The target was a bacterial DUF4258 domain-containing protein.

Target sequence: MAVRFHPHAQERMSERGATEDEVKATVQQGEQFAAKFGRTGFRRNFALDGEWRGRHYKTKQVEAYAAQEGTDWLVITVITRFF

Starting minibinder sequence: SNFYEALANMEADEIAVAFMKSPDEKNMRRYLEKVLRAMVKNGKSREKLVDVADFMVDMDMVSKKDGEEVLKKYLRLVQ

Predicted structure:
Amino acid sequence: MAVRFHPHAQERMSERGATEDEVKATVQQGEQFAAKFGRTGFRRNFALDGEWRGRHYKTKQVEAYAAQEGTDWLVITVITRFF
Amino acid sequence: SNFYEALANMEADEIAVAFMKSPDEKNMRRYLEKVLRAMVKNGKSREKLVDVADFMVDMDMVSKKDGEEVLKKYLRLVQ
Repeated sequence: MAVRFHPHAQERMSERGATEDEVKATVQQGEQFAAKFGRTGFRRNFALDGEWRGRHYKTKQVEAYAAQEGTDWLVITVITRFF
Repeated sequence: SNFYEALANMEADEIAVAFMKSPDEKNMRRYLEKVLRAMVKNGKSREKLVDVADFMVDMDMVSKKDGEEVLKKYLRLVQ
């Protein structure tokens, strides 16, 4: 199983502070839930205890939306939340 | 109506994600119309309207024909 990234998702990851490793872990080990239009959502919390855009947060949540392509996942977009 | 006003202030992918979580896949053209209408009302740029419509077409949530028709309709209303 491979996790691949749509160019849109790569741009969002950069903008929203999600690394490729975090997104891969979210798809491989995160909570999976159904989404419409043949998509699957994945969610995982990561210990951050650090700064994002000049503010300190304990946790980064990564949420990925992907389409299944054979045995692989194509990540279409990524949303992050810091708290 | 507060729902579509809230969506109108989101990024294209966030809007698409909200619709991916909705209970109904059949009325996506109408949902696109409602969000673009709210975006026009909220003074969003032409580029933002294009971003939303194009993204939903790219995600196979709306047909290319429907996306183009709806976008053309609401771009004429942007000041």

All structures and effects on binding described here were computed, not measured.

## Candidate 1: S22L/L77Y

S22L/L77Y was computed to be favorable and became the running best. The binder's loop residue S22 had only grazed target K36, whereas L22 hydrogen-bonded to it through the backbone. Binder position 77, in helix 5, made no lasting contact as either leucine or tyrosine. Leucine may have helped settle the loop, but neither edit could be credited alone.

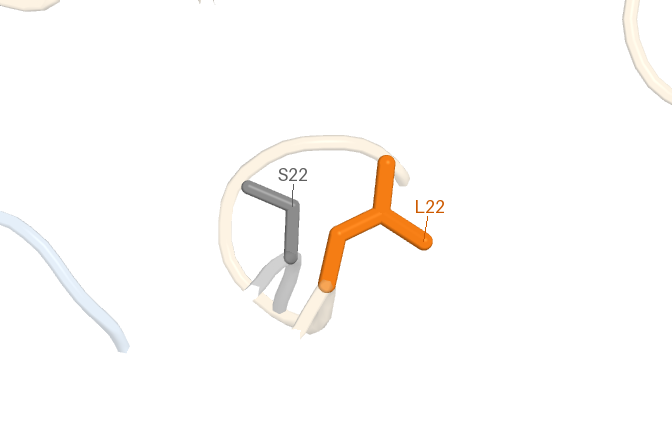
S22L, with no target residue near enough to draw; close-ups show the old side chain in gray, the new one in orange and target residues in blue. Throughout, dashed lines are the polar contacts of just the one model drawn; the text counts only contacts that most of the models share.

## Candidate 2: E11D/M28S

Predicted affinity was higher with E11D/M28S, and both edits were carried forward. In a binder loop, E11 had hardly reached target R16, but the shorter D11 formed a salt bridge with it. In helix 3, S28 lay against target F37 as methionine had, and binder D13 picked up contact with target R12. The new charge pair was a plausible source of the gain, though it was not tested separately.

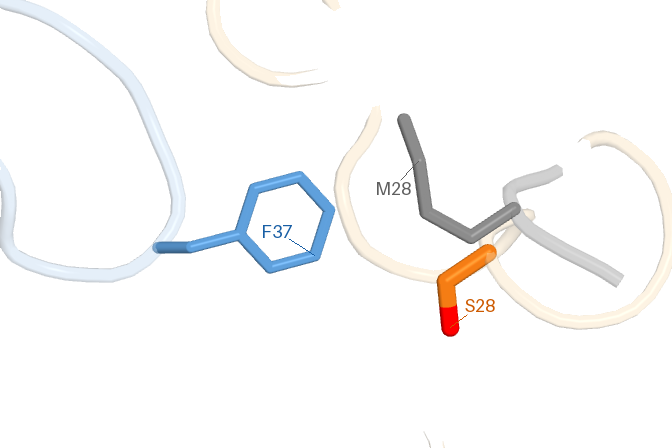
M28S beside target F37.

## Candidate 3: D13Y/E25F

D13Y/E25F was predicted to be severely damaging and was dropped. The candidate could not be placed reliably on the target, so only the old contacts offered clues. D13, in binder helix 2, had formed a salt bridge with target R16, hydrogen-bonded to T77 and rested against R12 and T77. The binder's loop residue E25 had lain against target K36 and F37 and hydrogen-bonded to the F37 backbone. Bulky, uncharged rings probably fitted at least one of these polar sites poorly.

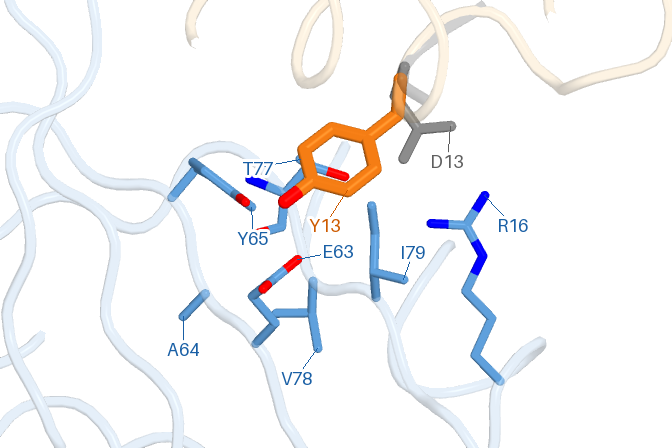
D13Y laid onto the earlier design's pose, with target residues including R16, Y65, T77 and I79.

## Candidate 4: M59F

With M59F the modelled interaction got stronger, giving a new running best. M59, in binder helix 4, had packed against target I76 and hydrogen-bonded through its backbone to R39. F59 kept both contacts and also reached target H6. A broad, rigid ring apparently covered this patch better than a flexible methionine.

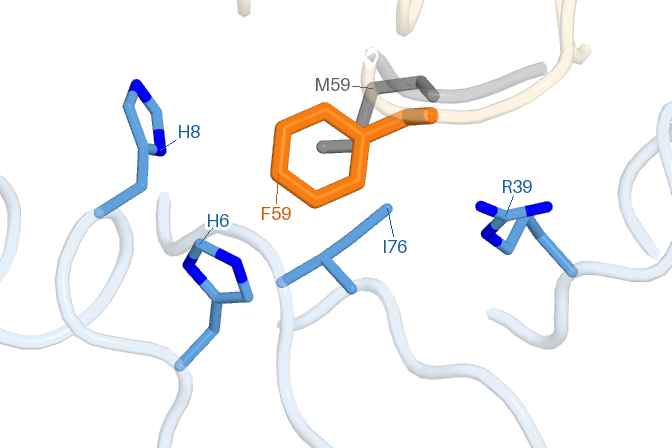
M59F with target H6, H8, R39 and I76.

## Candidate 5: F19Y/D54S

The pair F19Y/D54S was predicted to be advantageous and was kept. F19, in binder helix 2, had only brushed target F37, while Y19 packed against both K36 and F37 and made a backbone hydrogen bond to K36. Binder L22 and E25 also gained backbone hydrogen bonds to K36, although E25 gave up its earlier contacts with K36 and F37. Position 54, in helix 4, had no steady partner before or after. The rearrangement around target K36 was the likelier explanation, but a contribution from D54S could not be excluded.

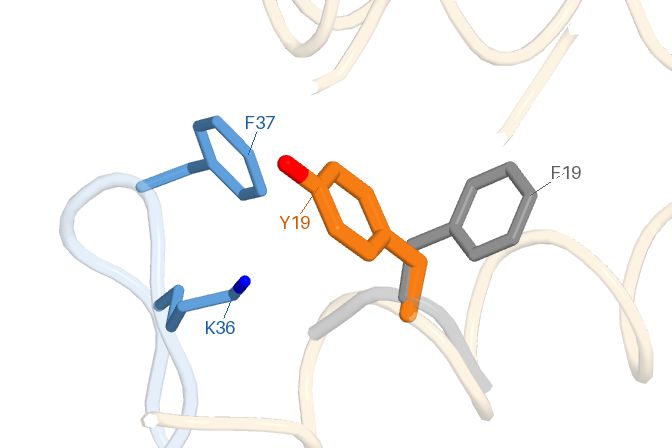
F19Y with target K36 and F37.

## Candidate 6: L22S/F59M

L22S/F59M, which restored two starting residues, gave a much lower predicted affinity and was rejected. M59 kept its contacts with target I76 and R39 but lacked the ring's contacts with H6 and H8, and binder K21 lost a hydrogen bond to target Y65. S22 still made the backbone hydrogen bond to target K36, so that bond did not require leucine. The result agreed with the earlier preference for phenylalanine at 59, without showing how much of the loss arose there.

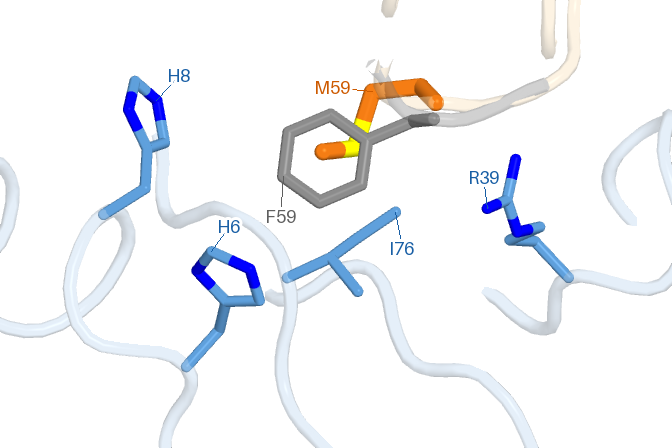
F59M with target H6, H8, R39 and I76.

## Candidate 7: L22A/F55S

L22A/F55S was computed to be strongly unfavorable, and the running best stood. A22 retained the backbone hydrogen bond to target K36. In binder helix 4, F55 had covered target H8 and T77, whereas the small S55 made no steady contact. Binder F59 shifted from target H6 toward T77, and binder E14 lost touch with target I79. Removing the ring may have loosened the surrounding packing, though L22A could also have contributed.

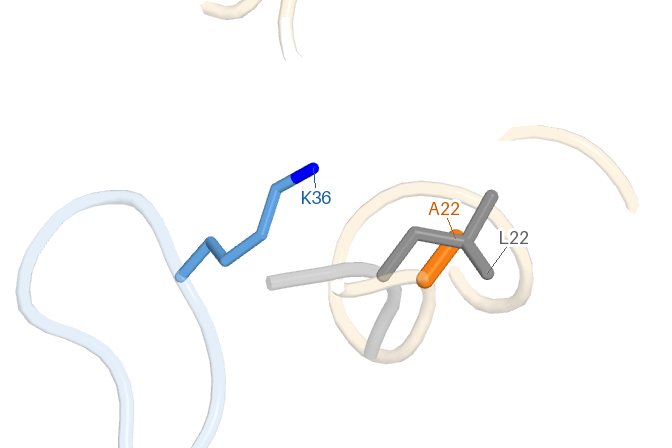
L22A beside target K36.

## Candidate 8: D60I

On its own, D60I was predicted to be very harmful and was not kept. This binder loop position only skimmed target F37 with either side chain, so the contacts did not explain the loss. One possibility was that isoleucine, which branches close to the backbone, suited the loop's shape poorly.

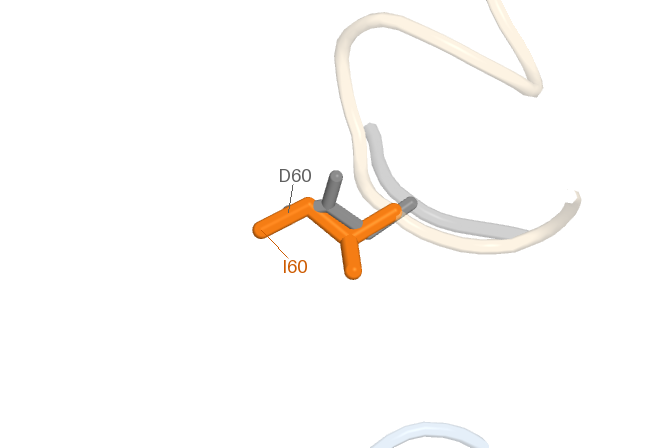
D60I, with no target residue close enough to draw.

## Candidate 9: Y4F

Y4F was predicted to be harmless but brought no gain, so tyrosine stayed. Neither residue at this position in binder helix 1 made steady contact with the target, which probably explained why the hydroxyl was dispensable.

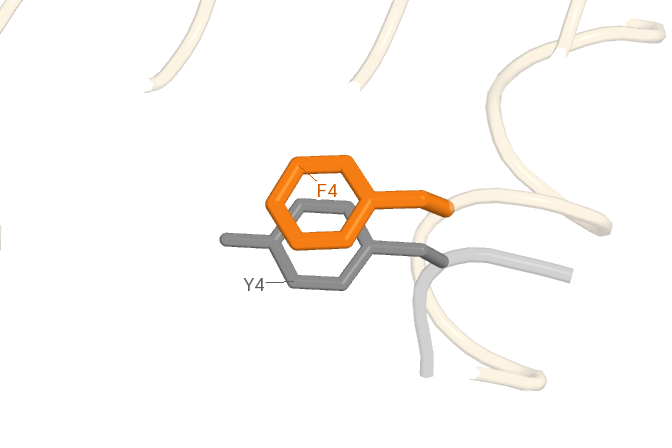
Y4F, with no target residue within drawing range.

## Candidate 10: F55K/D60I

The modelled interaction got far weaker with F55K/D60I, and the pair was discarded. No reliable binding geometry emerged. Lysine replaced the binder ring that had covered target H8 and T77, and might have brought a positive charge near target R12. However, D60I had already been very harmful alone, so the cost of F55K remained uncertain.

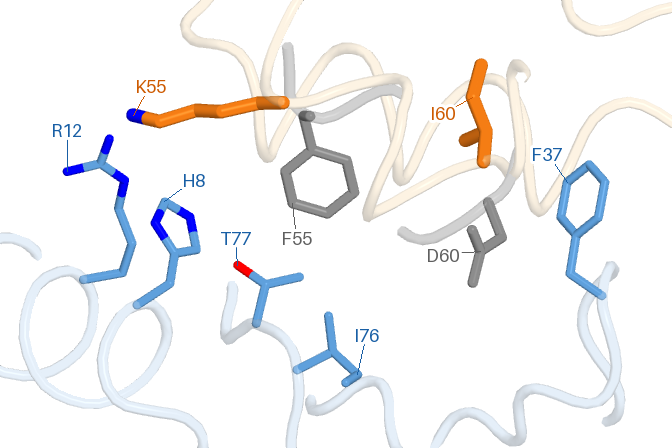
F55K and D60I with target H8, R12, F37, I76 and T77.

## Candidate 11: K21L

K21L raised predicted affinity, and this candidate took over as the running best. K21, in binder helix 2, had packed against target F33 and Y65 and hydrogen-bonded to Y65, but its charge lay close to target R43 and R81. L21 gave up the hydrogen bond, kept the packing against both rings and added contact with target A35. Relief of charge repulsion and a better nonpolar fit probably outweighed the lost bond.

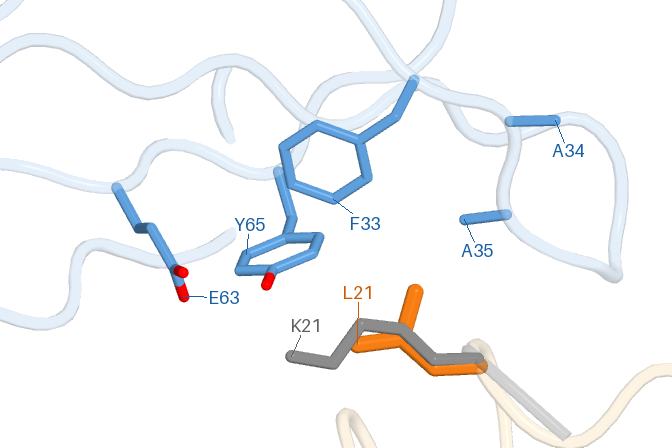
K21L with target F33, A34, A35, E63 and Y65.

## Candidate 12: D60E

D60E was predicted to be tolerated, with about the same affinity, and was not adopted. Like aspartate, glutamate in this binder loop made only glancing contact with target F37. The longer side chain kept the charge and found no new partner.

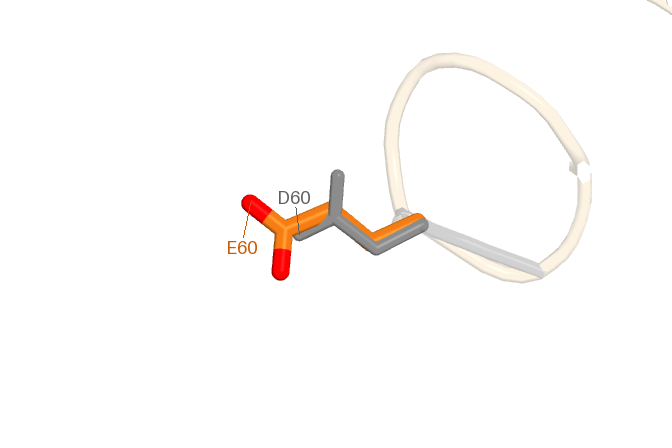
D60E, with no target residue near enough to be shown.

## Candidate 13: L22K/F59S

Predicted affinity was lower for L22K/F59S, which was set aside. K22 preserved the backbone hydrogen bond to target K36, and S59 the one to target R39. Serine, however, lost the packing against target H6 and I76, while binder E14 gained contact with target R16. The missing nonpolar contact was a plausible cause, though the lysine's share was unknown.

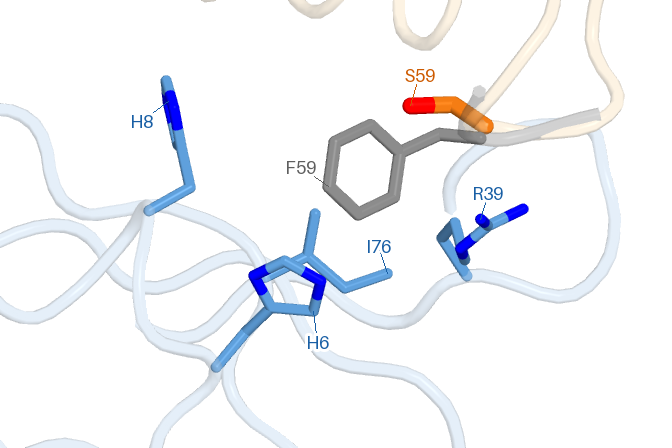
F59S with target H6, H8, R39 and I76.

## Candidate 14: E25P/F55A

E25P/F55A was predicted to be highly damaging and went no further. P25 packed against target K36 and F37, but the backbone hydrogen bond that E25 had made to K36 disappeared, as did the one from binder Y19. A55 no longer reached target H8, which binder F59 now touched. Binder D13 moved toward target H8 and R12, losing its salt bridge with R16 and its packing against T77. Both regions were disturbed, so the loss could not be assigned to one edit.

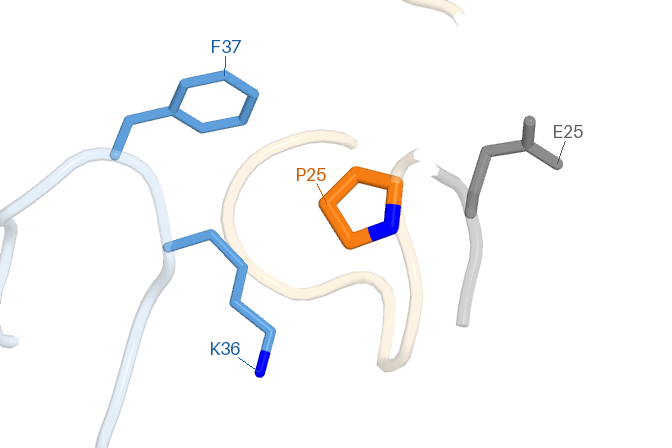
E25P with target K36 and F37.

## Candidate 15: V17L

The single edit V17L was computed to be strongly unfavorable, so valine was retained. V17, in binder helix 2, had sat against target Y65 and I79. Leucine kept these contacts and added T77, yet the extra contact did not mean a better fit. The site was probably sized for valine, with the longer side chain crowding the helix against the target's strands.

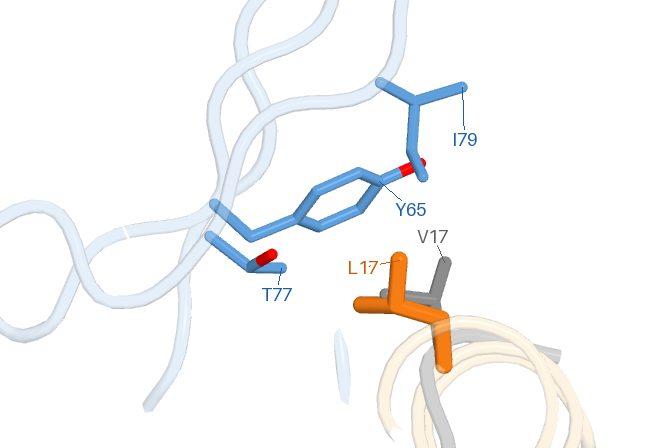
V17L with target Y65, T77 and I79.

## Candidate 16: D13E/L21H

With D13E/L21H, predicted affinity fell sharply, and neither edit was kept. E13 formed salt bridges with both target R12 and R16 and hydrogen-bonded to H8, but lost the hydrogen bond that D13 had made to T77. H21 packed against target F33 and Y65 and hydrogen-bonded to Y65, but lost A35, while binder M20 gained contact with A35 and Y65. The added polar contacts evidently did not compensate, perhaps because position 13 needed the shorter acid, position 21 a nonpolar side chain, or both.

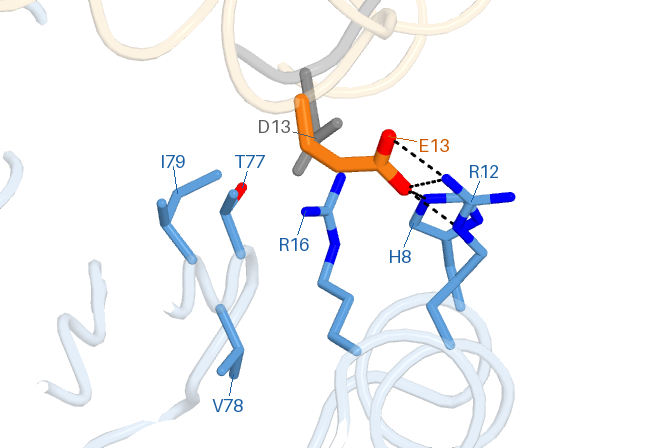
D13E with target residues including H8, R12, R16 and T77.

## Candidate 17: V17L/M20F

V17L/M20F made the modelled interaction much weaker and was rejected. L17 still lay against target Y65 and I79. Also in binder helix 2, F20 kept methionine's backbone-to-backbone hydrogen bond with target K36 and its packing against R39, and added F37. Binder D13 gained contacts with target H8 and R12, and binder E14 a salt bridge with R16. Since V17L alone had been strongly unfavorable, the result showed only that M20F did not rescue it.

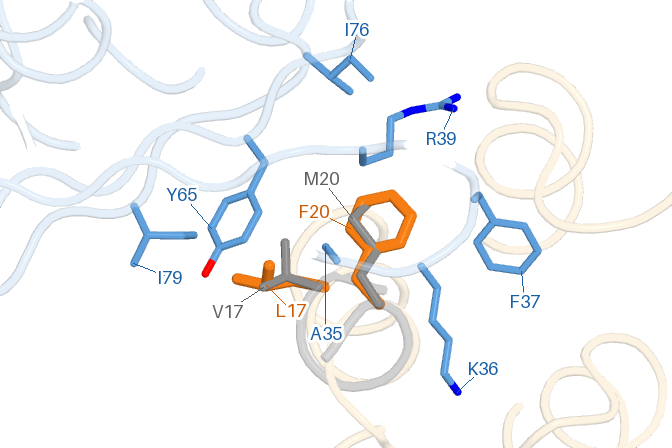
M20F and V17L with target residues including K36, F37, R39, Y65 and I79.

## Candidate 18: L22I/F55I

L22I/F55I was predicted to be harmful, leaving the running best in place. I22 kept the backbone hydrogen bond to target K36, and I55 still touched target H8. Nearby, however, binder F59 lost target H6, Y19 lost its packing against target K36, and D13 traded packing against target T77 for contacts with H8 and R12. Similar hydrophobicity was apparently not enough, suggesting that shape mattered at one or both positions.

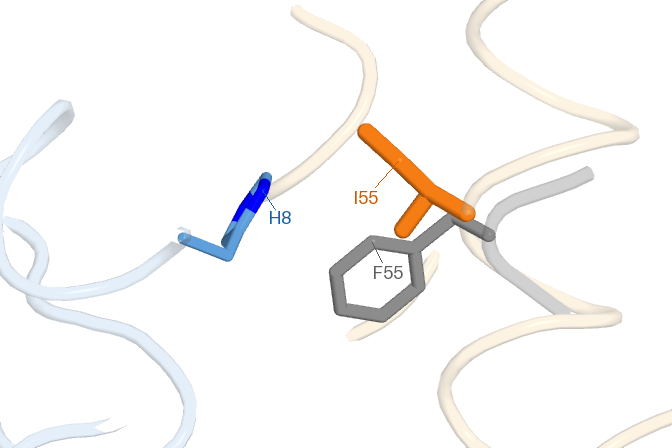
F55I beside target H8.

## Candidate 19: D60Y

D60Y left predicted affinity essentially unchanged and was not carried forward. The tyrosine only grazed target F37 and R39. Binder position 60 thus needed neither a negative charge nor a small side chain, which fitted the idea that isoleucine's branching had been the problem.

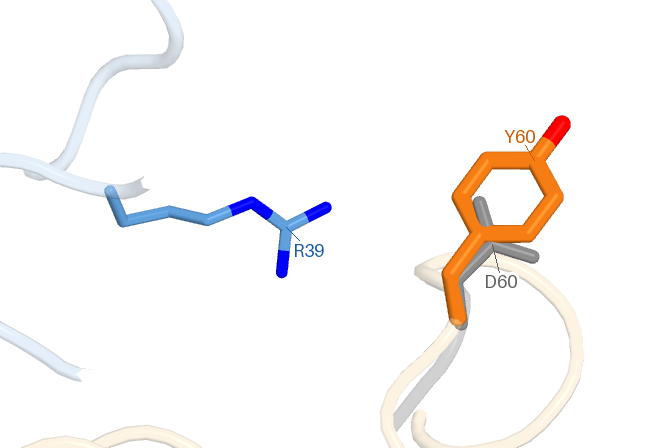
D60Y near target R39.

## The final design

Candidate 11 was the best overall, carrying E11D/F19Y/K21L/S22L/M28S/D54S/M59F/L77Y. Its predicted affinity was far higher than that of the starting design, and its interface was modelled with confidence.

Final sequence: SNFYEALANMDADEIAVAYMLLPDEKNSRRYLEKVLRAMVKNGKSREKLVDVASFMVDFDMVSKKDGEEVLKKYLRYVQ

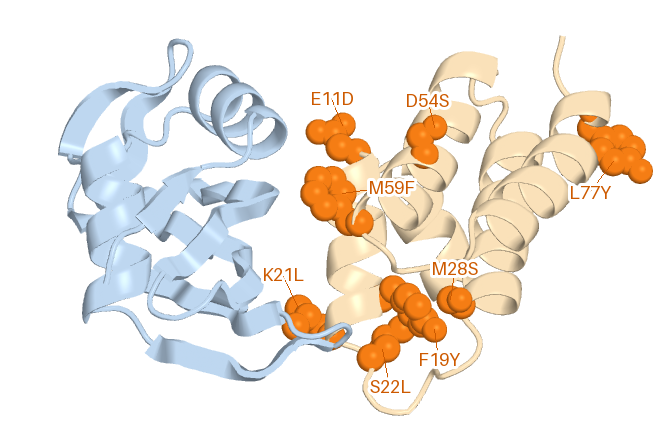
The final complex, with the target in pale blue, the binder in pale orange and side chains that differ from the start as orange spheres.

## What the target wanted

The predictions favored short acidic side chains facing the target's basic helix, with binder D11 and D13 pairing with target R16 and D13 also hydrogen-bonding to T77. Against the target's strands they favored well-fitted nonpolar groups: a compact valine at binder position 17 on Y65 and I79, leucine at 21 on F33, A35 and Y65, and phenylalanine at 59 on H6 and I76. Single edits supported those three choices. Binder F55 on target H8 also appeared valuable, although it was only ever replaced alongside another edit.

Target K36 was held by backbone hydrogen bonds from binder Y19, M20, L22 and E25, while Y19 and M61 packed against the neighboring target F37. Leucine was the favored residue at 22, though its effect was never isolated.

The predictions argued against lengthening binder V17 to leucine, placing a positive charge at 21 near the target's arginines, and putting isoleucine at 60, where glutamate and tyrosine were tolerated. Less directly, they discouraged replacing D13, E25 or F55. Throughout, added contacts were no guarantee of higher predicted affinity, and the favored side chains appeared to be those that matched their sites in size, shape and charge.